Student: The target is a transglycosylase SLT domain-containing protein from Alphaproteobacteria, or possibly one domain of it: MMGRRAALLMMAGALAGCAAAGRAPEPVLARSQPPSGGSGIHALVDQQAAALGIPRELMHRVVRSESSYNPAARNGPYLGLMQIHPQTARTMGFRGRPEELLDPVTNLTYGGRYLRGAWIVANGDMDRAIGWYRRGYYYEARNRGLLVETGLASRERR

The starting design is a 66-residue minibinder: QDEEDENEFYFLVQQLSGPGLDPEEKDELIEKAMDLMENFIKSGRVNKEMRFLMEIFKKLLERRLQ

Co-folded model of the target and the binder:
Amino acid sequence: MMGRRAALLMMAGALAGCAAAGRAPEPVLARSQPPSGGSGIHALVDQQAAALGIPRELMHRVVRSESSYNPAARNGPYLGLMQIHPQTARTMGFRGRPEELLDPVTNLTYGGRYLRGAWIVANGDMDRAIGWYRRGYYYEARNRGLLVETGLASRERR
Amino acid sequence: QDEEDENEFYFLVQQLSGPGLDPEEKDELIEKAMDLMENFIKSGRVNKEMRFLMEIFKKLLERRLQ
């Protein structure tokens, strides 16, 4: 599973991000530093989680662990915010060039679809969903008749 | 063989390459991957991407048998 490599890079990126970010959100009345609603990437993650019907926290945990919110992250064939393999993205409906997966919206769309499938297999358990996302859940989905529901296939297989 | 078998083989190899499988789960996935690989060989149509995946799988199988 590619989450471990991405997790190691994310820990390094998180340390750098912590150093760059500096501090917790300011108390009220810090007029030159209004409370942060997050970066543009954070807003995109919120939007995609809502569109997919999955918890925002789930999607943020995956994006943070996989890329530290770096849309340019790359580890071998794994690309972008959610570290999705181009072939996995194609299964989720992606038809562009692999490099397009470095675009935040594209990555979150197709990586998000794969994460939604993990959420379904996990029966709404967030820790299990993250585990399935990292390990892969194709065969679990097949055994449970969930290939169509998760978007892994156009029909069930047995 | 069809595109769905190639897709399944891809996911099986990815899952076998990673952590998190107990020995029984790993053996089950290996058996499924072997069945698919046999069918690909019988068909005689193995593209470059499939050959690469098959090489990865063969290495995984070699480690298991040692």
């Amino acid at each position: 599973m590619m989450g471990r490599r991405a997790a190691l890079l994310m820990m390094a990126g998180a340390l750098a991000g912590c150093a760059a970010a500096g501090r917790a959100p300011e108390p009220v009345l810090a007029r030159s530093q209004p409370p942060s609603g997050g970066s543009g990437i954070h807003a995109l993650v919120d939007q995609q989680a809502a569109a997919l019907g999955i918890p925002r926290e789930l999607m943020h945990r995956v994006v943070r662990s996989e890329s530290s919110y770096n849309p340019a992250a790359r580890n071998g064939p794994y690309l972008g915010l959610m570290q999705i393999h181009p072939q996995t993205a194609r299964t989720m409906g992606f038809r562009g060039r692999p490099e397009e997966l470095l675009d935040p919206v594209t990555n979150l769309t197709y990586g998000g679809r794969y994460l939604r499938g993990a959420w379904i297999v996990a029966n709404g358990d967030m820790d299990r969903a993250i585990g399935w996302y990292r390990r892969g859940y194709y065969y679990e989905a097949r055994n449970r008749g969930l290939l169509v529901e998760t978007g892994l296939a156009s029909r069930e297989r047995r | 063989q069809d595109e769905e078998d190639e897709n399944e083989f891809y996911f099986l190899v990815q899952q076998l390459s990673g952590p998190g499988l107990d020995p029984e789960e790993k053996d089950e996935l290996i058996e499924k991957a072997m069945d698919l690989m046999e069918n690909f060989i019988k068909s005689g149509r193995v593209n470059k991407e499939m050959r690469f995946l098959m090489e990865i799988f063969k290495k995984l199988l070699e480690r298991r048998l040692q």

How does it sit?

Tutor: Structures and binding outcomes alike are in silico predictions, based on a model's assessment of the interface. Below, residues numbered above 66 are the target's and the rest are the binder's.

The binder's first helix makes most of the contacts. E4, D5 and E8 form salt bridges with R157, and E8 also pairs with R142. F11 nestles among T88, T91, Y114, Y138 and L152, while Y10 lies against H85 and Q87. From the second helix, L29 and K32 reach Y139.

Student: What does the first round, N7→E/V46→K, do?

Tutor: It is predicted to be damaging. In the first helix, E7 keeps the hydrogen bond to T91 but loses the one to the L152 backbone, and the binder shifts. Loop position 46 has no lasting target contact either way. Neither substitution can be blamed individually.

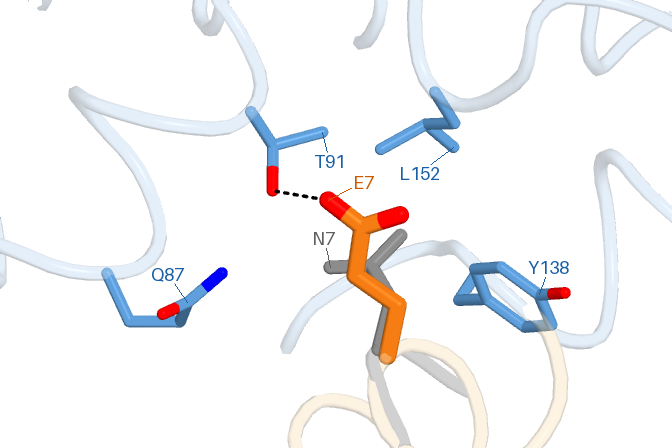
N7→E near target Q87, T91, Y138 and L152, with the old side chain gray, the new one orange and target residues blue. Each close-up shows one of several predicted models, with close polar atoms joined by dashes; the text counts only contacts that most of the models share.

Student: And E4→D/G20→N?

Tutor: This pair is also predicted to be damaging. The shorter D4 still hydrogen-bonds to S154 but gives up the salt bridge with R157. Loop residue 20 stops grazing R135, and N7 loses its bond to L152. The starting design remains the current lead.

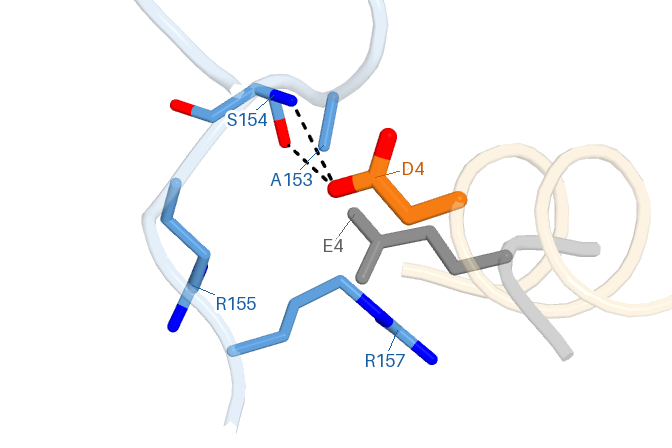
E4→D beside target A153, S154, R155 and R157.

Student: How about Q15→E/E28→K?

Tutor: The prediction is advantageous, making this the current lead. Q15 hydrogen-bonded to the G136 backbone, whereas E15 bonds to the backbone of Y138 and Y139. These lie near the start of a target helix, where exposed NH groups could suit a carboxylate. Position 28, in the second helix, only brushes Y139 before and after, and E25 gains a salt bridge with R135. The credit belongs to the pair.

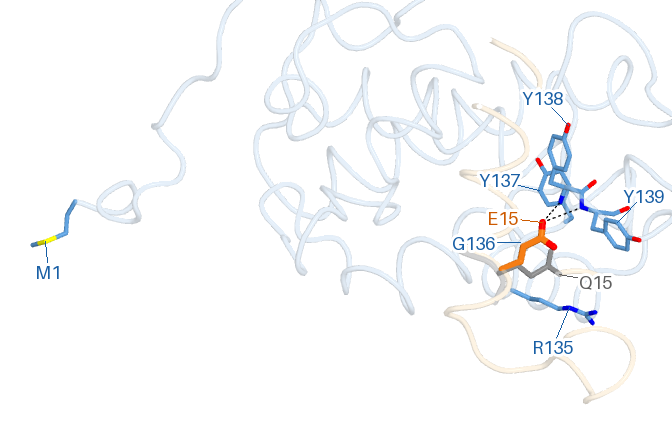
Q15→E with target R135, G136, Y137, Y138 and Y139.

Student: What happens with E4→K/G20→N?

Tutor: It is predicted to be severely damaging, and no reliable bound arrangement emerges. Lysine replaces an acid that paired with R157, so repulsion is plausible, though G20→N may contribute.

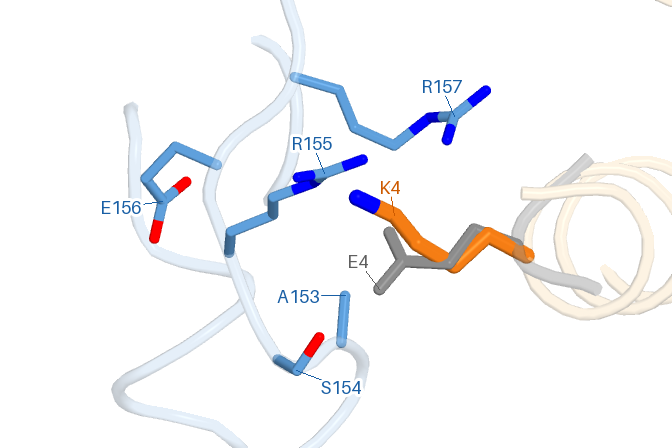
E4→K near target S154, R155 and R157.

Student: And Y10→N/F11→W?

Tutor: Heavily damaging, by prediction, with the binder's placement left uncertain. Asparagine removes the ring that lay against H85 and Q87, while tryptophan may be too large for the space F11 fills. Either could be responsible.

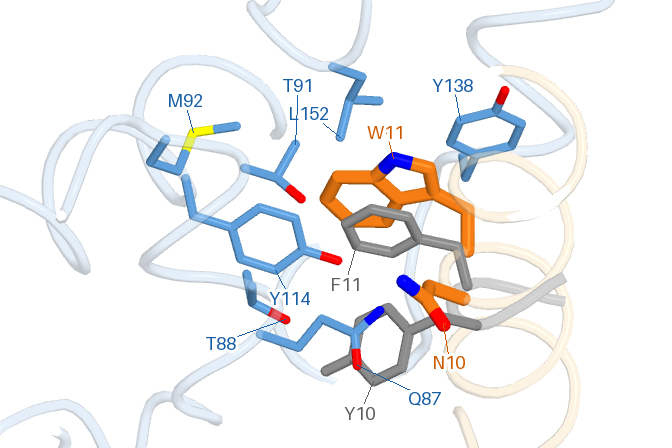
Y10→N/F11→W among target Q87, T88, T91, Y114, Y138 and L152.

Student: What about Y10→F/F11→E?

Tutor: Again the predicted damage is large, and the model cannot settle on a complex. F10 lacks the hydroxyl available for Y10's hydrogen bonds with H85 and T88. E11 would put a charge among largely nonpolar surfaces, which is probably costly.

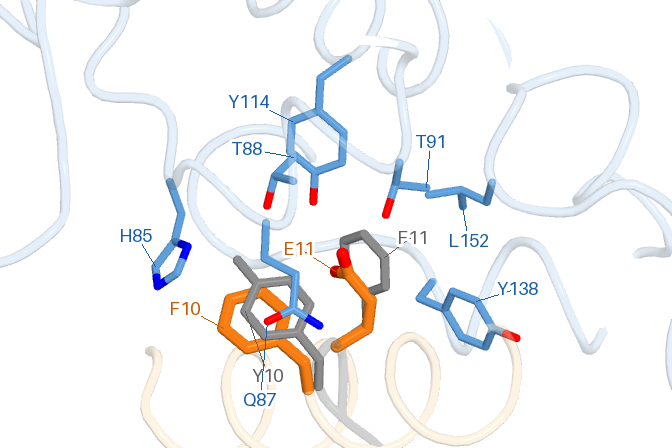
Y10→F/F11→E with target H85, T88, T91, Y138 and L152.

Student: How does E8→Q/L29→Y fare?

Tutor: It is predicted to be very damaging, leaving no trustworthy pose. Glutamine has nearly glutamate's shape but cannot make its salt bridges with R142 and R157. Tyrosine might also crowd the spot where L29 meets Y139.

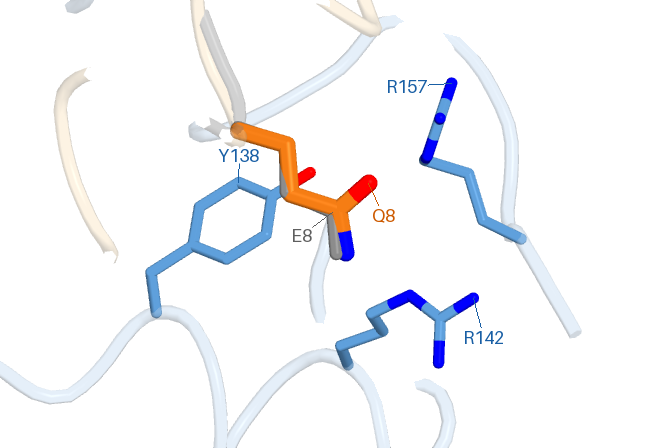
E8→Q beside target Y138, R142 and R157.

Student: And L29→I alone?

Tutor: That is predicted to be advantageous and joins the current lead. Isoleucine rests on Y139 as leucine did, but the binder shifts: E4 now touches A153, E8 lies against R157, and E15 adds a bond to the Y137 backbone. Branching nearer the backbone may seat the helices better.

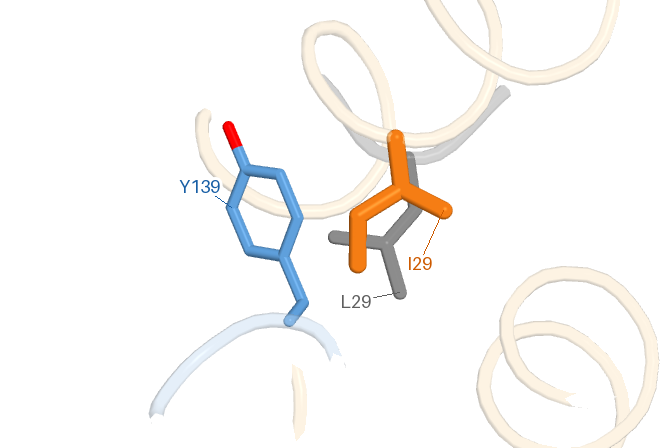
L29→I next to target Y139.

Student: What does E4→R do?

Tutor: The model predicts it to be strongly damaging. E4's hydrogen bonds to S154 and salt bridge with R157 disappear. R4 still touches R157, but brings positive charge close to both it and R155. As a lone substitution, this supports repulsion as the cause.

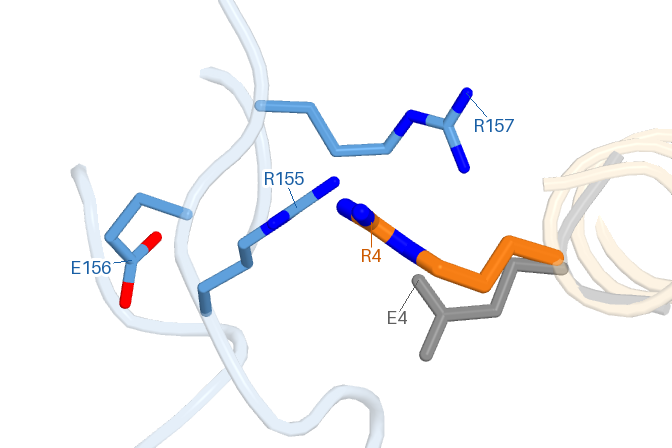
E4→R near target R155, E156 and R157.

Student: And F11→Y/E15→N?

Tutor: They are predicted to be badly damaging, with no dependable placement. Tyrosine adds a hydroxyl that F11's surroundings may not accommodate. Asparagine is shorter and uncharged, so it may miss E15's backbone partners. The two effects cannot be separated.

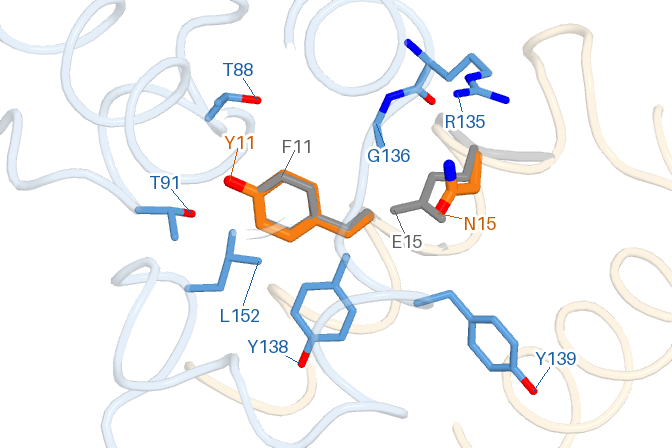
F11→Y/E15→N with target T88, T91, G136, Y138, Y139 and L152.

Student: What comes of E8→I/Q14→S?

Tutor: This round is predicted to be highly damaging. I8 still presses against Y138 and R157, but both salt bridges vanish. In the same helix, the short S14 loses Q14's hydrogen bond to Y78, and Y10 loses its bonds to H85 and T88 as the binder moves. New contacts elsewhere, including an E3 salt bridge with R90, do not compensate.

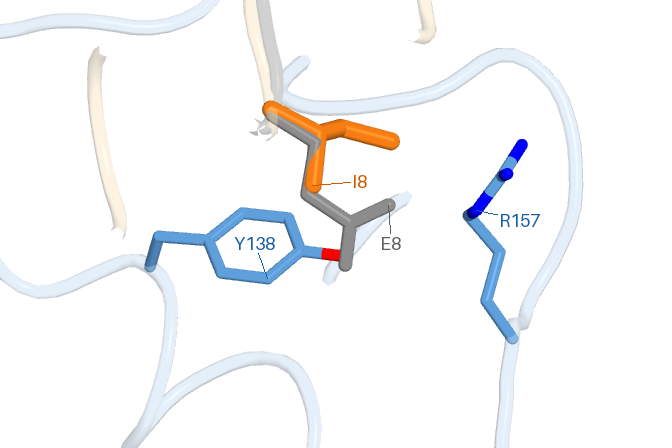
E8→I beside target Y138 and R157.

Student: How about N7→H/E8→M?

Tutor: The predicted effect is severely damaging, and the bound structure is uncertain. Methionine cannot pair with the arginines, and histidine may fit poorly where N7 bonded to T91 and L152.

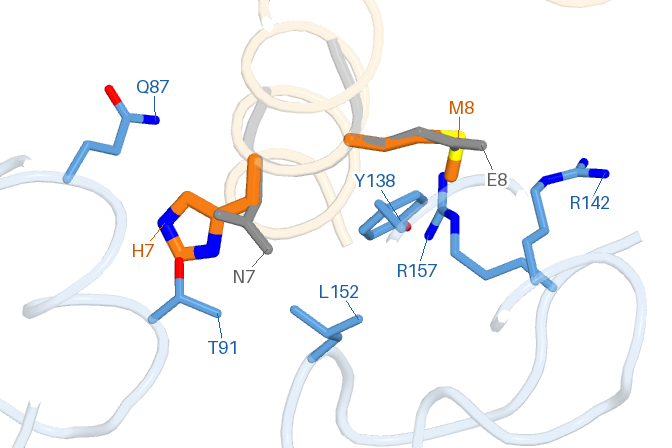
N7→H/E8→M among target T91, Y138, R142, L152 and R157.

Student: And E15→M?

Tutor: It is predicted to be damaging. M15 touches G136 and Y139, but the hydrogen bonds to the backbone of Y137, Y138 and Y139 are gone. With only one substitution, this suggests that those polar contacts are worth more than nonpolar packing here.

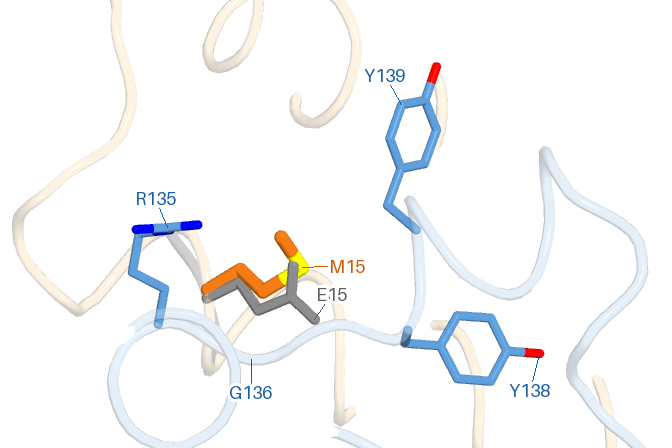
E15→M with target R135, G136, Y138 and Y139.

Student: What about E8→K?

Tutor: On its own it is predicted to be very damaging, yielding no credible pose. A positive side chain replaces the acid that bridged R142 and R157, probably turning attraction into repulsion.

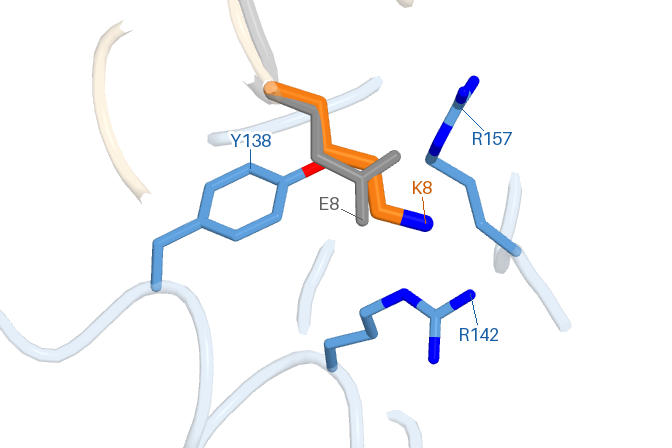
E8→K near target Y138, R142 and R157.

Student: And P19→A/I29→F?

Tutor: Strongly damaging is the prediction. F29 still meets Y139, but the binder moves and loses the contacts that arrived with I29, perhaps because of the ring's bulk. However, A19 loses proline's slight touch on R135 and may also loosen its loop.

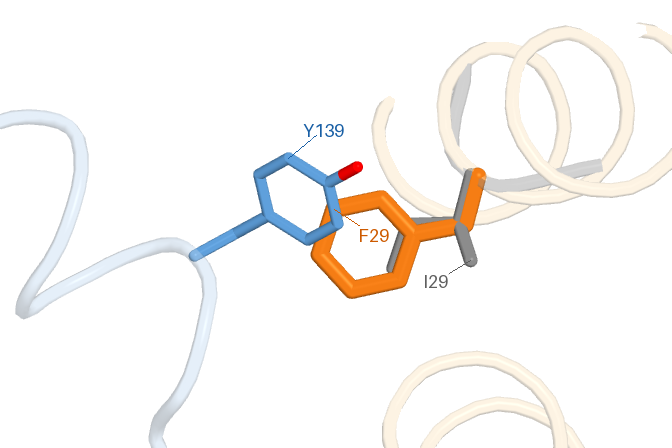
I29→F next to target Y139.

Student: How does N7→E/K32→I turn out?

Tutor: It is predicted to be advantageous and becomes the current lead. E7 keeps its contacts with T91 but loses the bond to L152. In the second helix, K32 had come to lie against R142, while the neutral I32 only skims R142 and Y139. E8 and L12 also gain contacts with Y138. Relief of repulsion is a reasonable explanation, especially as N7→E was part of a damaging pair earlier, but neither substitution appears alone.

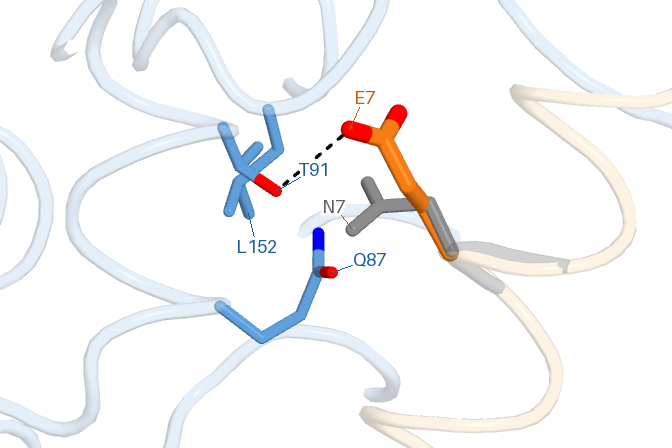
N7→E beside target Q87, T91 and L152.

Student: What does E4→D do by itself?

Tutor: It is predicted to be tolerated, with no clear gain, so E4 stays. D4 loses contact with A153 and the S154 backbone, but keeps a hydrogen bond to S154 and bonds to R157 through its own backbone. Either acid seems to serve. G20→N may therefore explain the earlier setback with D4, although the surrounding design has changed.

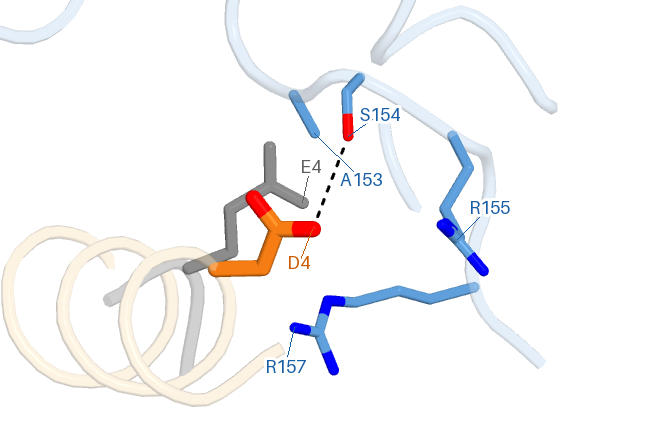
E4→D with target A153, S154, R155 and R157.

Student: And L60→V?

Tutor: The prediction is that it is tolerated, leaving the current lead unchanged. The pose shifts, but this third-helix position has no persistent target contact with either side chain.

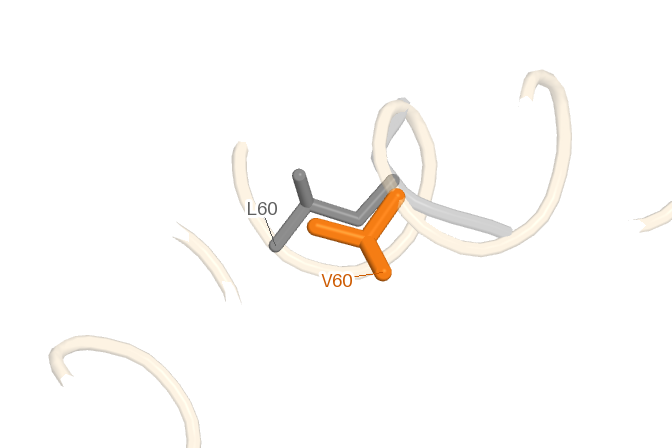
L60→V, with no target residue near enough to be drawn.

Student: What about Y10→A/G20→N?

Tutor: That is predicted to be heavily damaging. A10 touches only Q87, losing the packing on H85 and the hydrogen bonds to H85 and T88. N20 gains hydrogen bonds with R135, and E7 pairs with R90, but E4 loses its bonds to S154. The missing ring is a likely cause, though G20→N appears only in damaging pairs and could share the blame.

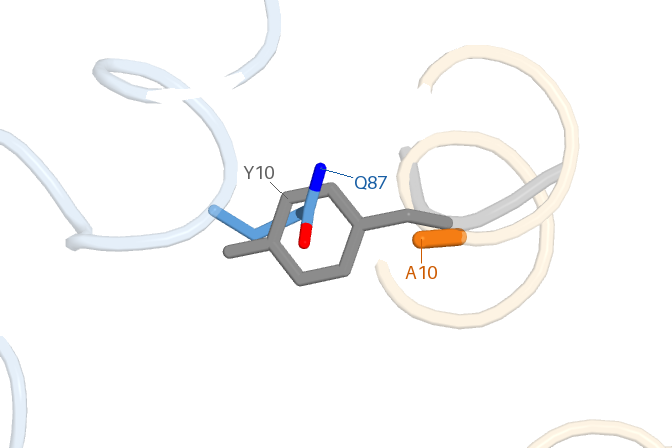
Y10→A beside target Q87.

Student: Which design comes out best?

Tutor: The one carrying N7→E/Q15→E/E28→K/L29→I/K32→I. It has a confidently modelled interface and is predicted to bind far better than the start.

Its sequence is: QDEEDEEEFYFLVQELSGPGLDPEEKDKIIEIAMDLMENFIKSGRVNKEMRFLMEIFKKLLERRLQ

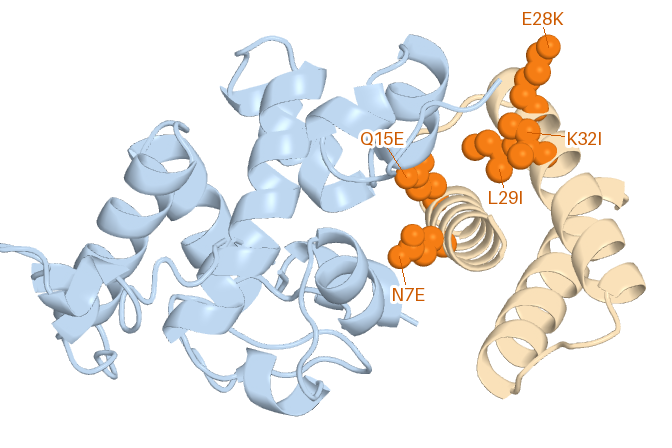
The final complex, with the target pale blue, the binder pale orange and side chains that differ from the start as orange spheres.

Student: So what does this target want from a binder?

Tutor: The predictions favor a first helix that presents acids to the target's arginines. That means glutamate at 8 for R142 and R157, with D5 alongside, and either acid at 4 for S154. They also favor glutamate at 15, bonding to the backbone from Y137 to Y139.

Between these, they favor keeping Y10 against H85 and Q87, F11 against T88, T91, Y138 and L152, and Q14 bonded to Y78, although that evidence comes from paired substitutions. On the second helix, isoleucine at 29 suits Y139, and a neutral residue at 32 appears preferable near R142.

The main things to avoid are positive charge at 4 or 8 and methionine in place of E15. Less certainly, the predictions disfavor neutralizing E8, replacing the rings at 10 and 11, or putting an aromatic side chain at 29.